A minibinder against a bacterial TetR family transcriptional regulator

The surface this binder covers on its target, a bacterial TetR family transcriptional regulator, is almost entirely helical. It takes in a charged stretch near the N-terminus, a pair of tyrosines, several glutamines and serines, and a patch of alanines and leucines. All structures and outcomes here come from computational prediction, and real binding may differ.

The target sequence: MTNSAATTNRPGKRERLVAAACELVYRQGVARTTLADIAQAADVPVGNVYYYFKTKDDIIAAVVRARADQIESALAALERRHRSPKGRLKGLIGLLAEQANSMAQYGCPHGTLCSELAKHTADPLAAPLMQIPLAWAEQQFRAMGRRDAPDLAIELVSAYQGSAVLASALAEPELMARRTRRLEKWIDALGA

The starting binder, 81 residues long: MSKKEKEKKDKKIKKRLRRLLFDIQMSFPANPDKADPKTYKKLKKEAKKLEKKVKKAGNKELDFLLFMAKNSLIVARVFID

Modelled complex:
């Protein structure tokens, strides 16, 4: 049984700081987020922040790691839930479709972070947020017997990231729904 | 309700929303081997209670936190069979 004293415990200060940073970065972007903002949202005294993170870049790296772990965990869960590679790809598309209102209102938390950080550093700090789903999708296309699996993975990820950008820019969540339905048809046609 | 009373109420709702977000994270993507339908139902019920309070509050920050929680619950479903 997993019901330990931890179920009544609040998260530690480091965990609260990372969670607050994830929230603020998604809501208002990296440029508009300060360590003081993060400390306040985390209910952590500003002086205590420097024990865990010396700079904003340090906590942003922790945000990227946290989101990367979440992506890997969700993709692994899709693999357990769906036995076939085609089913797994459609499972991902369906999950993205369920988040259509999210994408329309606030964009993709991963794609928006990647785009923002690309403008501020030559080091691709957020690259794992795209590399992980690209590698995963490529594995599924390879399992379908496709020699063009790398290009198909790029097409898939590009399509749903582009759909999220359009849905957000136009405030049209149904763009995601229409696009994901077409992506499902595309996936079905590939395995013929 | 006074400005101070509203701020105190909103702060309490905010704390519950952030706790809910943490609980979803720790119950599903961070600990996928512990994911179970009973925990999901419990957390979804908490989100519904908070949704009523957030609608009454009329606070954009609380709207965003609730939105994050609801989205996290959508993702959490892939961890339960």
């Amino acid at each position: 049984m997993t019901n330990s004293a931890a179920t009544t415990n609040r998260p530690g200060k480091r965990e609260r700081l990372v969670a607050a940073a994830c929230e603020l970065v998604y809501r208002q972007g990296v440029a508009r987020t300060t360590l003081a903002d993060i400390a306040q949202a985390a209910d952590v005294p500003v002086g205590n922040v420097y024990y865990y993170f010396k700079t904003k870049d340090d906590i942003i790296a922790a945000v990227v790691r946290a989101r990367a772990d979440q992506i890997e965990s969700a993709l692994a869960a899709l693999e357990r839930r769906h036995r076939s590679p085609k089913g797994r790809l459609k499972g991902l598309i369906g999950l993205l479709a369920e988040q259509a209102n999210s994408m329309a209102q606030y964009g993709c938390p991963h794609g928006t972070l990647c785009s923002e950080l690309a403008k501020h550093t030559a080091d691709p700090l957020a690259a794992p947020l795209m590399q992980i789903p690209l590698a995963w999708a490529e594995q599924q296309f390879r399992a379908m017997g496709r020699r063009d699996a790398p290009d198909l993975a790029i097409e898939l990820v590009s399509a749903y990231q582009g759909s999220a950008v359009l849905a957000s820019a136009l405030a049209e969540p149904e763009l995601m729904a229409r696009r994901t339905r077409r992506l499902e048809k595309w996936i079905d046609a590939l395995g013929a | 309700m006074s400005k101070k009373e509203k701020e105190k109420k909103d702060k309490k709702i905010k704390k519950r929303l952030r706790r809910l977000l943490f609980d979803i994270q720790m119950s599903f993507p961070a600990n996928p081997d512990k994911a179970d339908p009973k925990t999901y139902k419990k957390l979804k019920k908490e989100a519904k209670k908070l949704e009523k309070k957030v609608k009454k509050a009329g606070n954009k920050e609380l709207d965003f936190l609730l939105f994050m929680a609801k989205n996290s619950l959508i993702v959490a479903r892939v961890f339960i069979d």

The binder meets this surface with its first and third helices and adjoining loops. Each candidate is compared with the reference, meaning the best design so far, which at first is the starting sequence.

The first candidate is N71D. The binder's Asn71, in the third helix, hydrogen bonds to the target's Gln99 and Ser102. With aspartate there, binding is expected to increase, and this becomes the reference. Asp71 keeps both bonds and fits more closely against Ser102. A carboxylate of nearly the same shape as the amide may simply be the better acceptor for these partners.

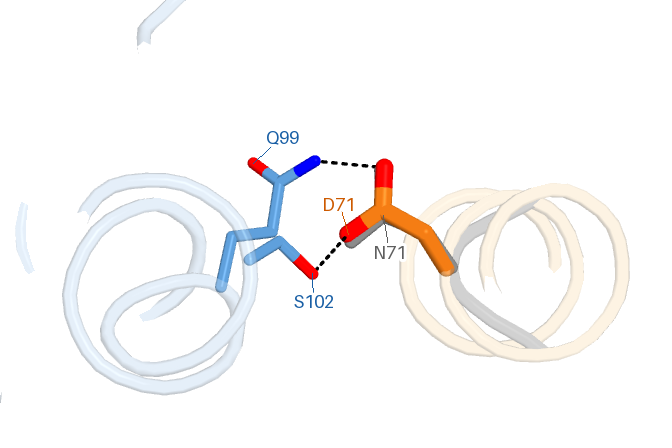
N71D beside target Gln99 and Ser102, with the old side chain gray, the new one orange and target residues blue. These views use one predicted model apiece and draw its polar contacts as dashes; the discussion ignores those that don't recur across predictions.

D81E lengthens the binder's C-terminal residue, an aspartate that only grazes the target's Arg81. The predicted hold is neither tighter nor looser, and the reference stays. Glu81 finds no lasting partner, while binder Phe67 trades target Tyr26 and Ser102 for Gln105. The chain end is probably too mobile to settle into a salt bridge.

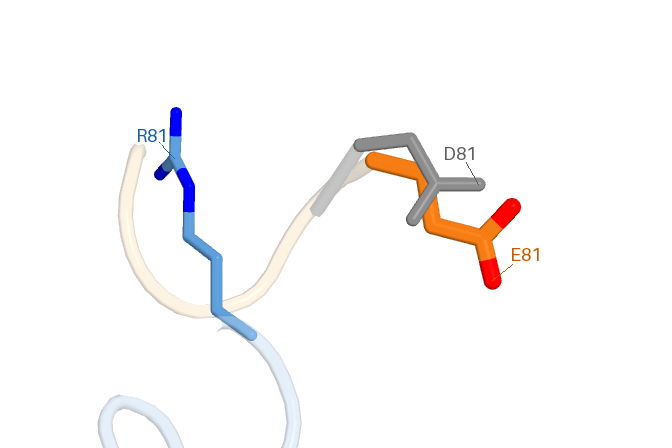
The binder's D81E edit beside the target's Arg81.

F79V changes the end of the third helix, where the binder's Phe79 lies across target Ser73, Ala74 and Ala77. Introducing valine lowers the predicted affinity, so it is dropped. Val79 reaches only Ala77. Among several shifts elsewhere, binder Gln25 loses its hydrogen bond to target Gln70, and binder Arg77 comes near the like-charged target Arg81. Small target side chains make a shallow surface here, which a broad ring presumably covers better than valine can.

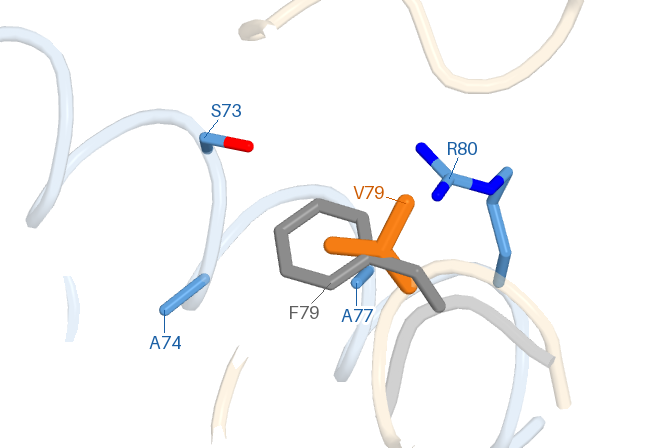
F79V with target Ser73, Ala74, Ala77 and Arg80.

F79N replaces the same ring, over the same serine and alanines, with a small amide. Against the reference, its computed binding is far worse, and Phe79 stays. Asn79 also reaches only Ala77, the bond from binder Gln25 to target Gln70 again goes, and so does the backbone hydrogen bond between binder Arg77 and target Arg81. Valine is at least nonpolar, so the larger loss suggests that this patch rewards hydrophobicity as well as size.

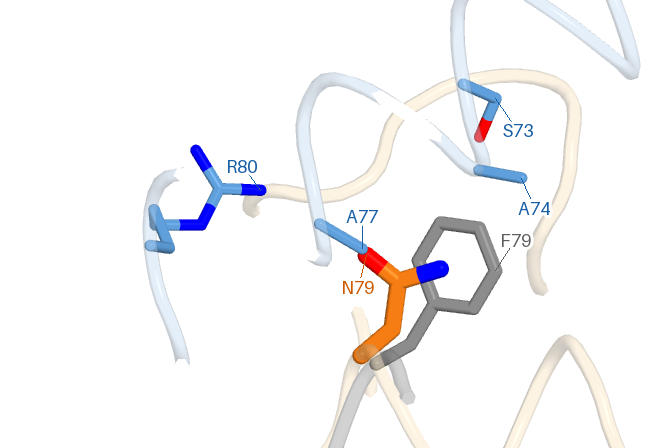
F79N with target Ser73, Ala74, Ala77 and Arg80.

R19W/V78F alters both contacting helices. The binder's Arg19 hydrogen bonds to the backbone of target Asn9, and its Val78 nestles among target Ala77, Leu78 and Leu95. The predicted verdict is a loss, and neither edit is kept. Trp19 lies against target Arg10, Pro11 and Arg16, and Phe78 adds target Arg81 to the valine's partners, but the binder shifts and its Gln25 leaves target Gln70. The added bulk may be forcing a poorer overall fit, though I cannot say which ring is responsible.

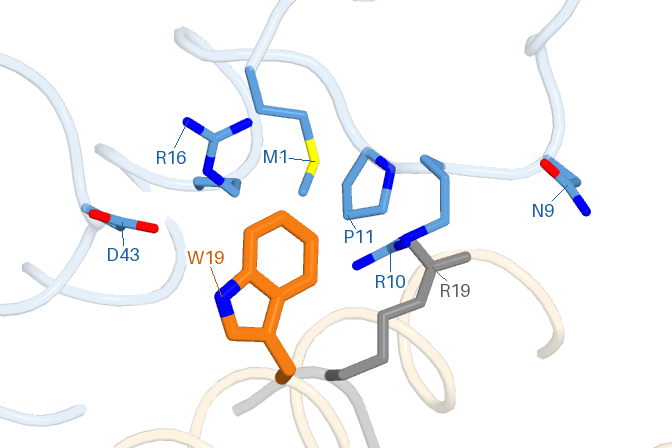
R19W among target residues including Asn9, Arg10, Pro11 and Arg16.

D81W puts a large aromatic in place of the binder's terminal aspartate, with its faint contact to target Arg81. Binding is expected to stay level, and the reference is unchanged. Trp81 does rest against the arginine, a common pairing in proteins. With glutamate also making no difference, the terminus seems to contribute little whether or not it makes contact.

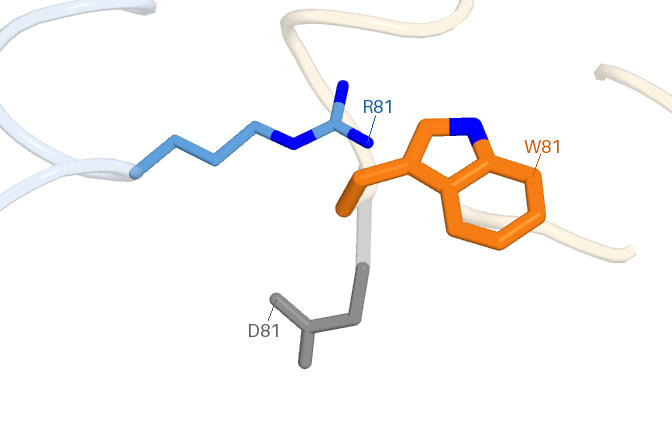
The binder's D81W edit beside the target's Arg81.

R18H falls in the first helix, where the binder's Arg18 forms a salt bridge with target Glu23, leans on target Ala41 and bonds to its backbone, all close to the positive target Arg27. The modelled hold loosens, so arginine stays. His18 scarcely reaches Glu23 or Ala41, and the salt bridge from binder Glu61 to target Arg27 also disappears. Histidine, shorter and mostly uncharged, probably cannot span the two partners as arginine does.

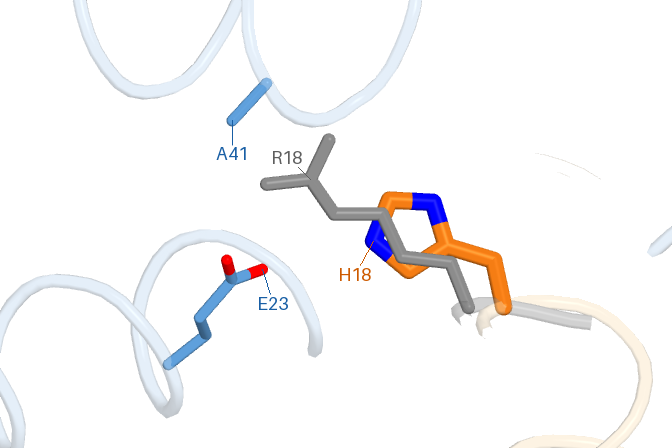
R18H with target Glu23 and Ala41.

P29N sits in the loop after the first helix, where the binder's Pro29 touches target Gln70 and makes a backbone hydrogen bond to target Ser73. Introducing asparagine raises the predicted affinity, and the reference now carries N71D/P29N. Asn29 makes the same contacts, so they do not explain the gain. Removing proline's constraint might let the loop relax, but that is a guess.

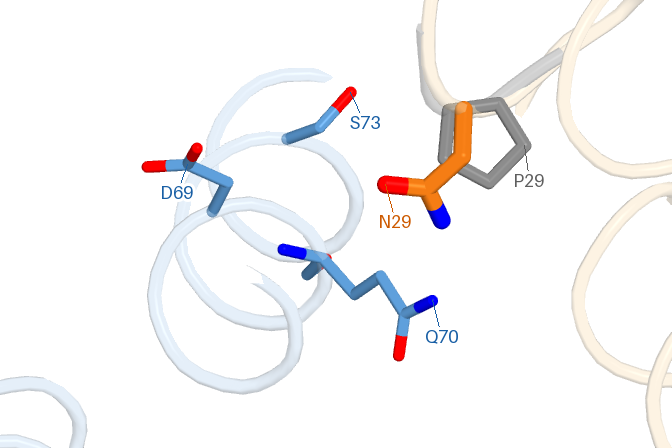
P29N with target Asp69, Gln70 and Ser73.

R18K/I74Q replaces the binder's Arg18, which links target Glu23 and Ala41, and its Ile74, which rests against target Glu98 from the third helix. Predicted binding is judged far worse than for the reference, and the pair is discarded. This candidate cannot be placed reliably on the target, so there are no new contacts to read. Lysine keeps the charge but lacks arginine's spread of hydrogen bond donors, and glutamine gives up a nonpolar surface; either or both could matter.

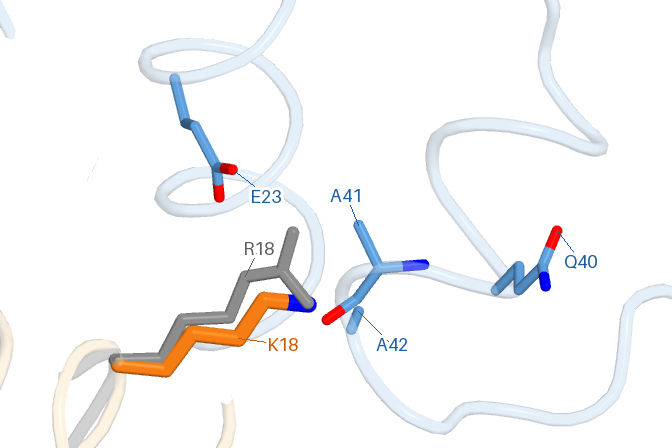
R18K, with the candidate laid onto the earlier design's pose, near target Glu23, Gln40, Ala41 and Ala42.

F22L/F67H exchanges two binder phenylalanines. Phe22, in the first helix, touches target Pro11, while Phe67, in the third, contacts target Tyr26, Ser102 and Tyr106. The computed verdict is a gain, and both edits join the reference. Leu22 fits against target Pro11, Arg16 and Ala19, whereas His67 keeps only Tyr106. Binder Met68 picks up target Tyr26, although hydrogen bonds from binder Arg18 to target Ala41 and from binder Asp71 to target Gln99 are lost. Branched leucine may suit its corner better than a flat ring, but the credit belongs to the pair.

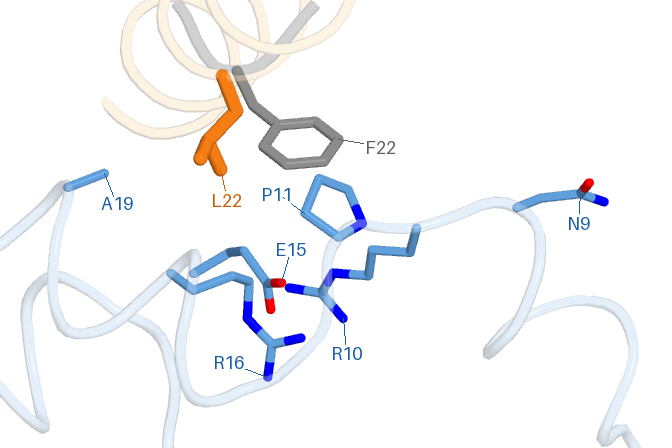
F22L among target residues including Pro11, Arg16 and Ala19.

L65N/F79V makes two edits in the third helix, at Leu65, which lies against target Glu23, and Phe79, which covers target Ser73, Ala74 and Ala77. With both in place, binding is expected to decrease, and the reference stands. Asn65 hydrogen bonds to target Glu23 and Arg27, while Val79 again reaches only Ala77. Binder Val75 picks up target Ala74, but binder Gln25 and Asn29 lose their bonds to target Gln70 and Ser73. Since F79V was unfavorable alone, it could account for this result, leaving the effect of Asn65 uncertain.

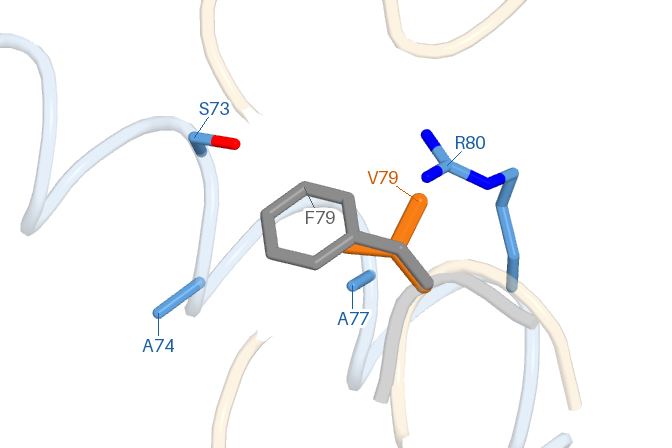
F79V in the L65N/F79V candidate, with target Ser73, Ala74, Ala77 and Arg80.

F28L changes a binder loop residue that only brushes target Ser73. The predicted hold is looser, and the edit is set aside. Leu28 has no stable contact with the target. Further along the binder, Pro32 and Asp33 engage target Arg80, while Asn29 loses its backbone bond to Ser73. I suspect Phe28 helps shape the loop, which would let it matter while hardly meeting the target.

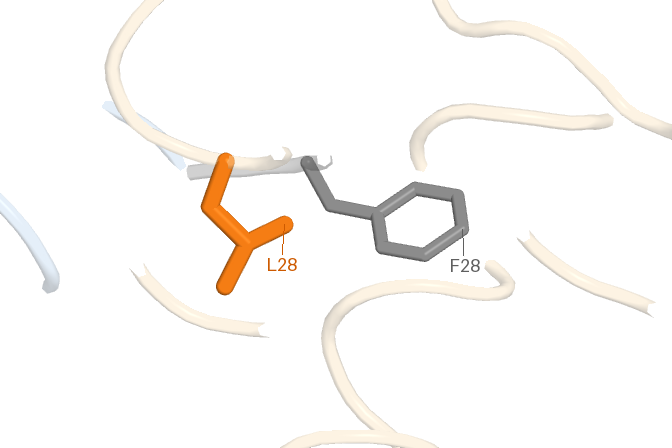
F28L, with no target residue close enough to be drawn.

D63E lengthens an acid in the binder's third helix that is in marginal contact with target Tyr106. Introducing it leaves the predicted affinity essentially unchanged, so Asp63 remains. Glu63 is just as marginal, and the extra reach apparently finds nothing useful.

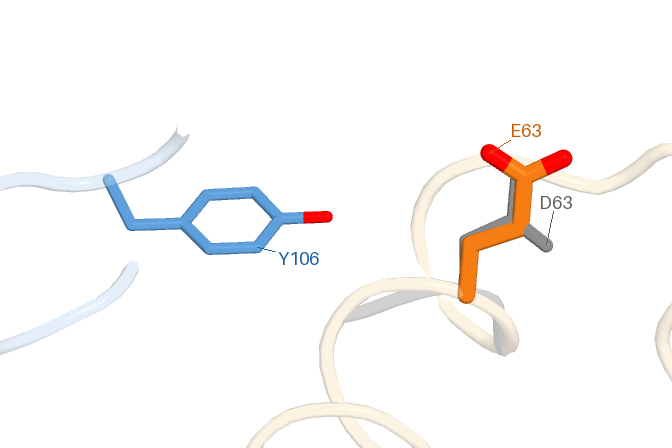
D63E beside target Tyr106.

F64Q changes the next binder residue, whose ring sits among target Tyr26, Arg27 and Tyr106. Compared with the reference, its modelled binding is far worse, and it is not kept. Gln64 touches and hydrogen bonds to Tyr106 but lets go of the other two. Binder Glu61 and His67 also lose their close fit against target Arg27 and Tyr106, respectively. The ring likely holds together a cluster of aromatic and aliphatic surfaces, for which a hydrogen bond is poor compensation.

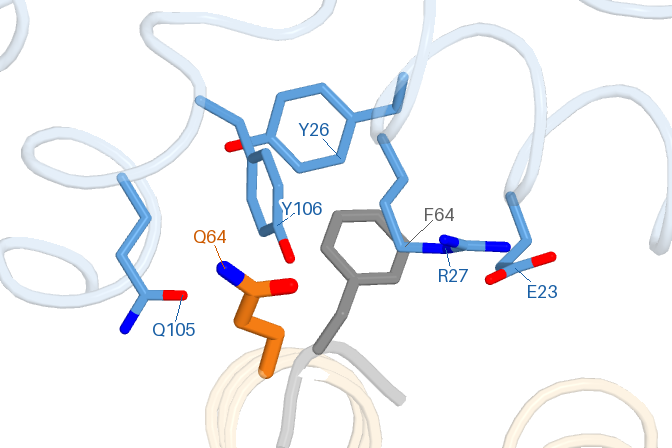
F64Q with target Glu23, Tyr26, Arg27, Gln105 and Tyr106.

D63G removes the side chain of the binder's Asp63, at the fringe of target Tyr106. The predicted verdict is neutral, and the reference stays. Gly63 remains at that fringe. Although glycine often destabilizes helices, neither lengthening nor removing this side chain registers, which suggests it does little for the interface.

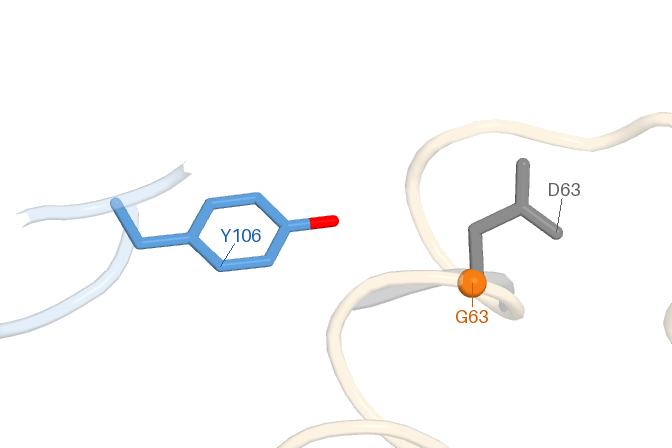
D63G beside target Tyr106.

H67K/I74R brings positive charge to the third helix, where the binder's His67 touches target Tyr106 and its Ile74 lies against target Glu98 and Gln99. Binding is expected to fall sharply, and neither edit is carried forward. Lys67 leaves the tyrosine to hydrogen bond with target Gln105. Arg74 forms a salt bridge with Glu98 and bonds to its backbone but loses Gln99, and binder Phe79 slips off target Ala74. Polar bonds that compete with water may not repay the lost packing, though the two edits cannot be separated.

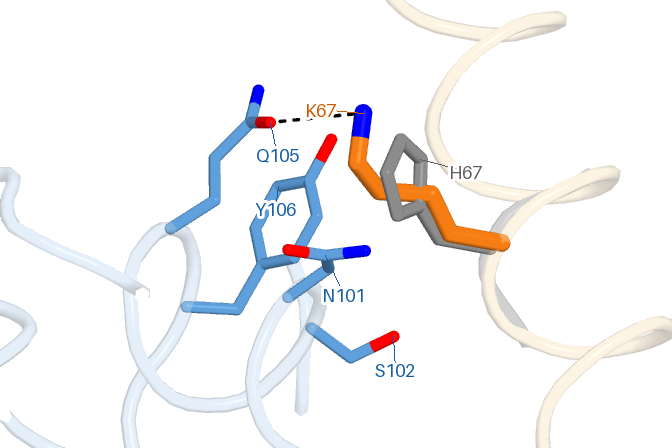
H67K with target Asn101, Ser102, Gln105 and Tyr106.

L22F/L65F turns two binder leucines into phenylalanines. Leu22 contacts target Pro11, Arg16 and Ala19, and Leu65 contacts target Glu23. The computed hold is looser, so both leucines stay. Phe22 is back to touching only Pro11, and Phe65 finds nothing beyond Glu23. Binder Arg18 and His67 gain hydrogen bonds, but binder Met68 loses target Tyr26. This fits a preference for leucine at position 22, although Phe65 could carry a cost of its own.

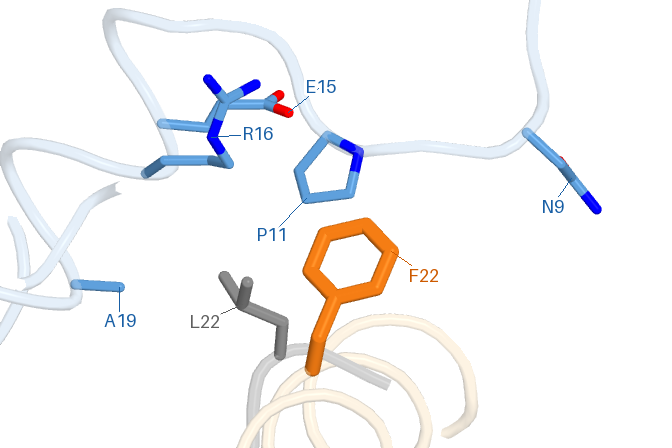
L22F with target Asn9, Pro11, Glu15, Arg16 and Ala19.

The best design overall therefore carries F22L/P29N/F67H/N71D. It is predicted to bind far better than the starting design, and its interface is modelled with confidence.

Its sequence: MSKKEKEKKDKKIKKRLRRLLLDIQMSFNANPDKADPKTYKKLKKEAKKLEKKVKKAGNKELDFLLHMAKDSLIVARVFID

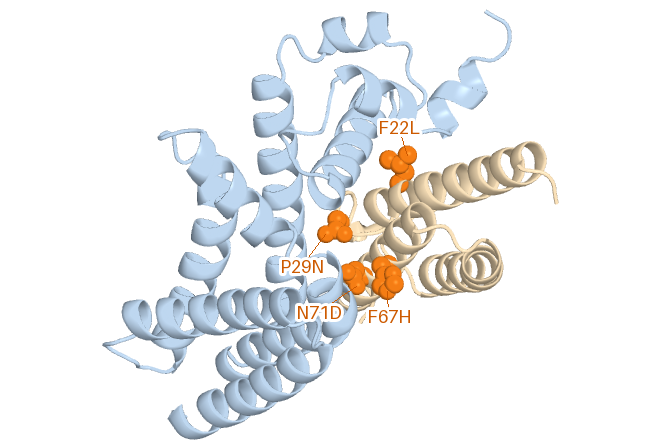
The whole final complex, with the target pale blue, the binder pale orange and side chains that differ from the start as orange spheres.

What the predictions favor against this target is a third helix anchored by two aromatic rings: Phe64 among target Tyr26, Arg27 and Tyr106, and Phe79 across target Ser73, Ala74 and Ala77. Between them, aspartate is preferred to asparagine at binder position 71, facing target Gln99 and Ser102. The binder's Leu65, Ile74 and Val78 supply nonpolar contacts that seem worth keeping, though each was changed only alongside another edit. In the first helix, the predictions favor a long, positive Arg18 reaching target Glu23, and Leu22 is favored in combination with His67 on the third. In the binder's loop they prefer Phe28 and Asn29, and the bond from binder Gln25 to target Gln70 goes missing in several poorer candidates.

The predictions argue against small or polar replacements for the anchoring rings, against adding bulk at binder positions 19 and 78 together, and against putting long, positive side chains at both 67 and 74. Binder positions 63 and 81 tolerate the edits tried but offer no gain. Across this surface, keeping a close nonpolar fit is generally expected to do more for binding than trading it for new hydrogen bonds or salt bridges.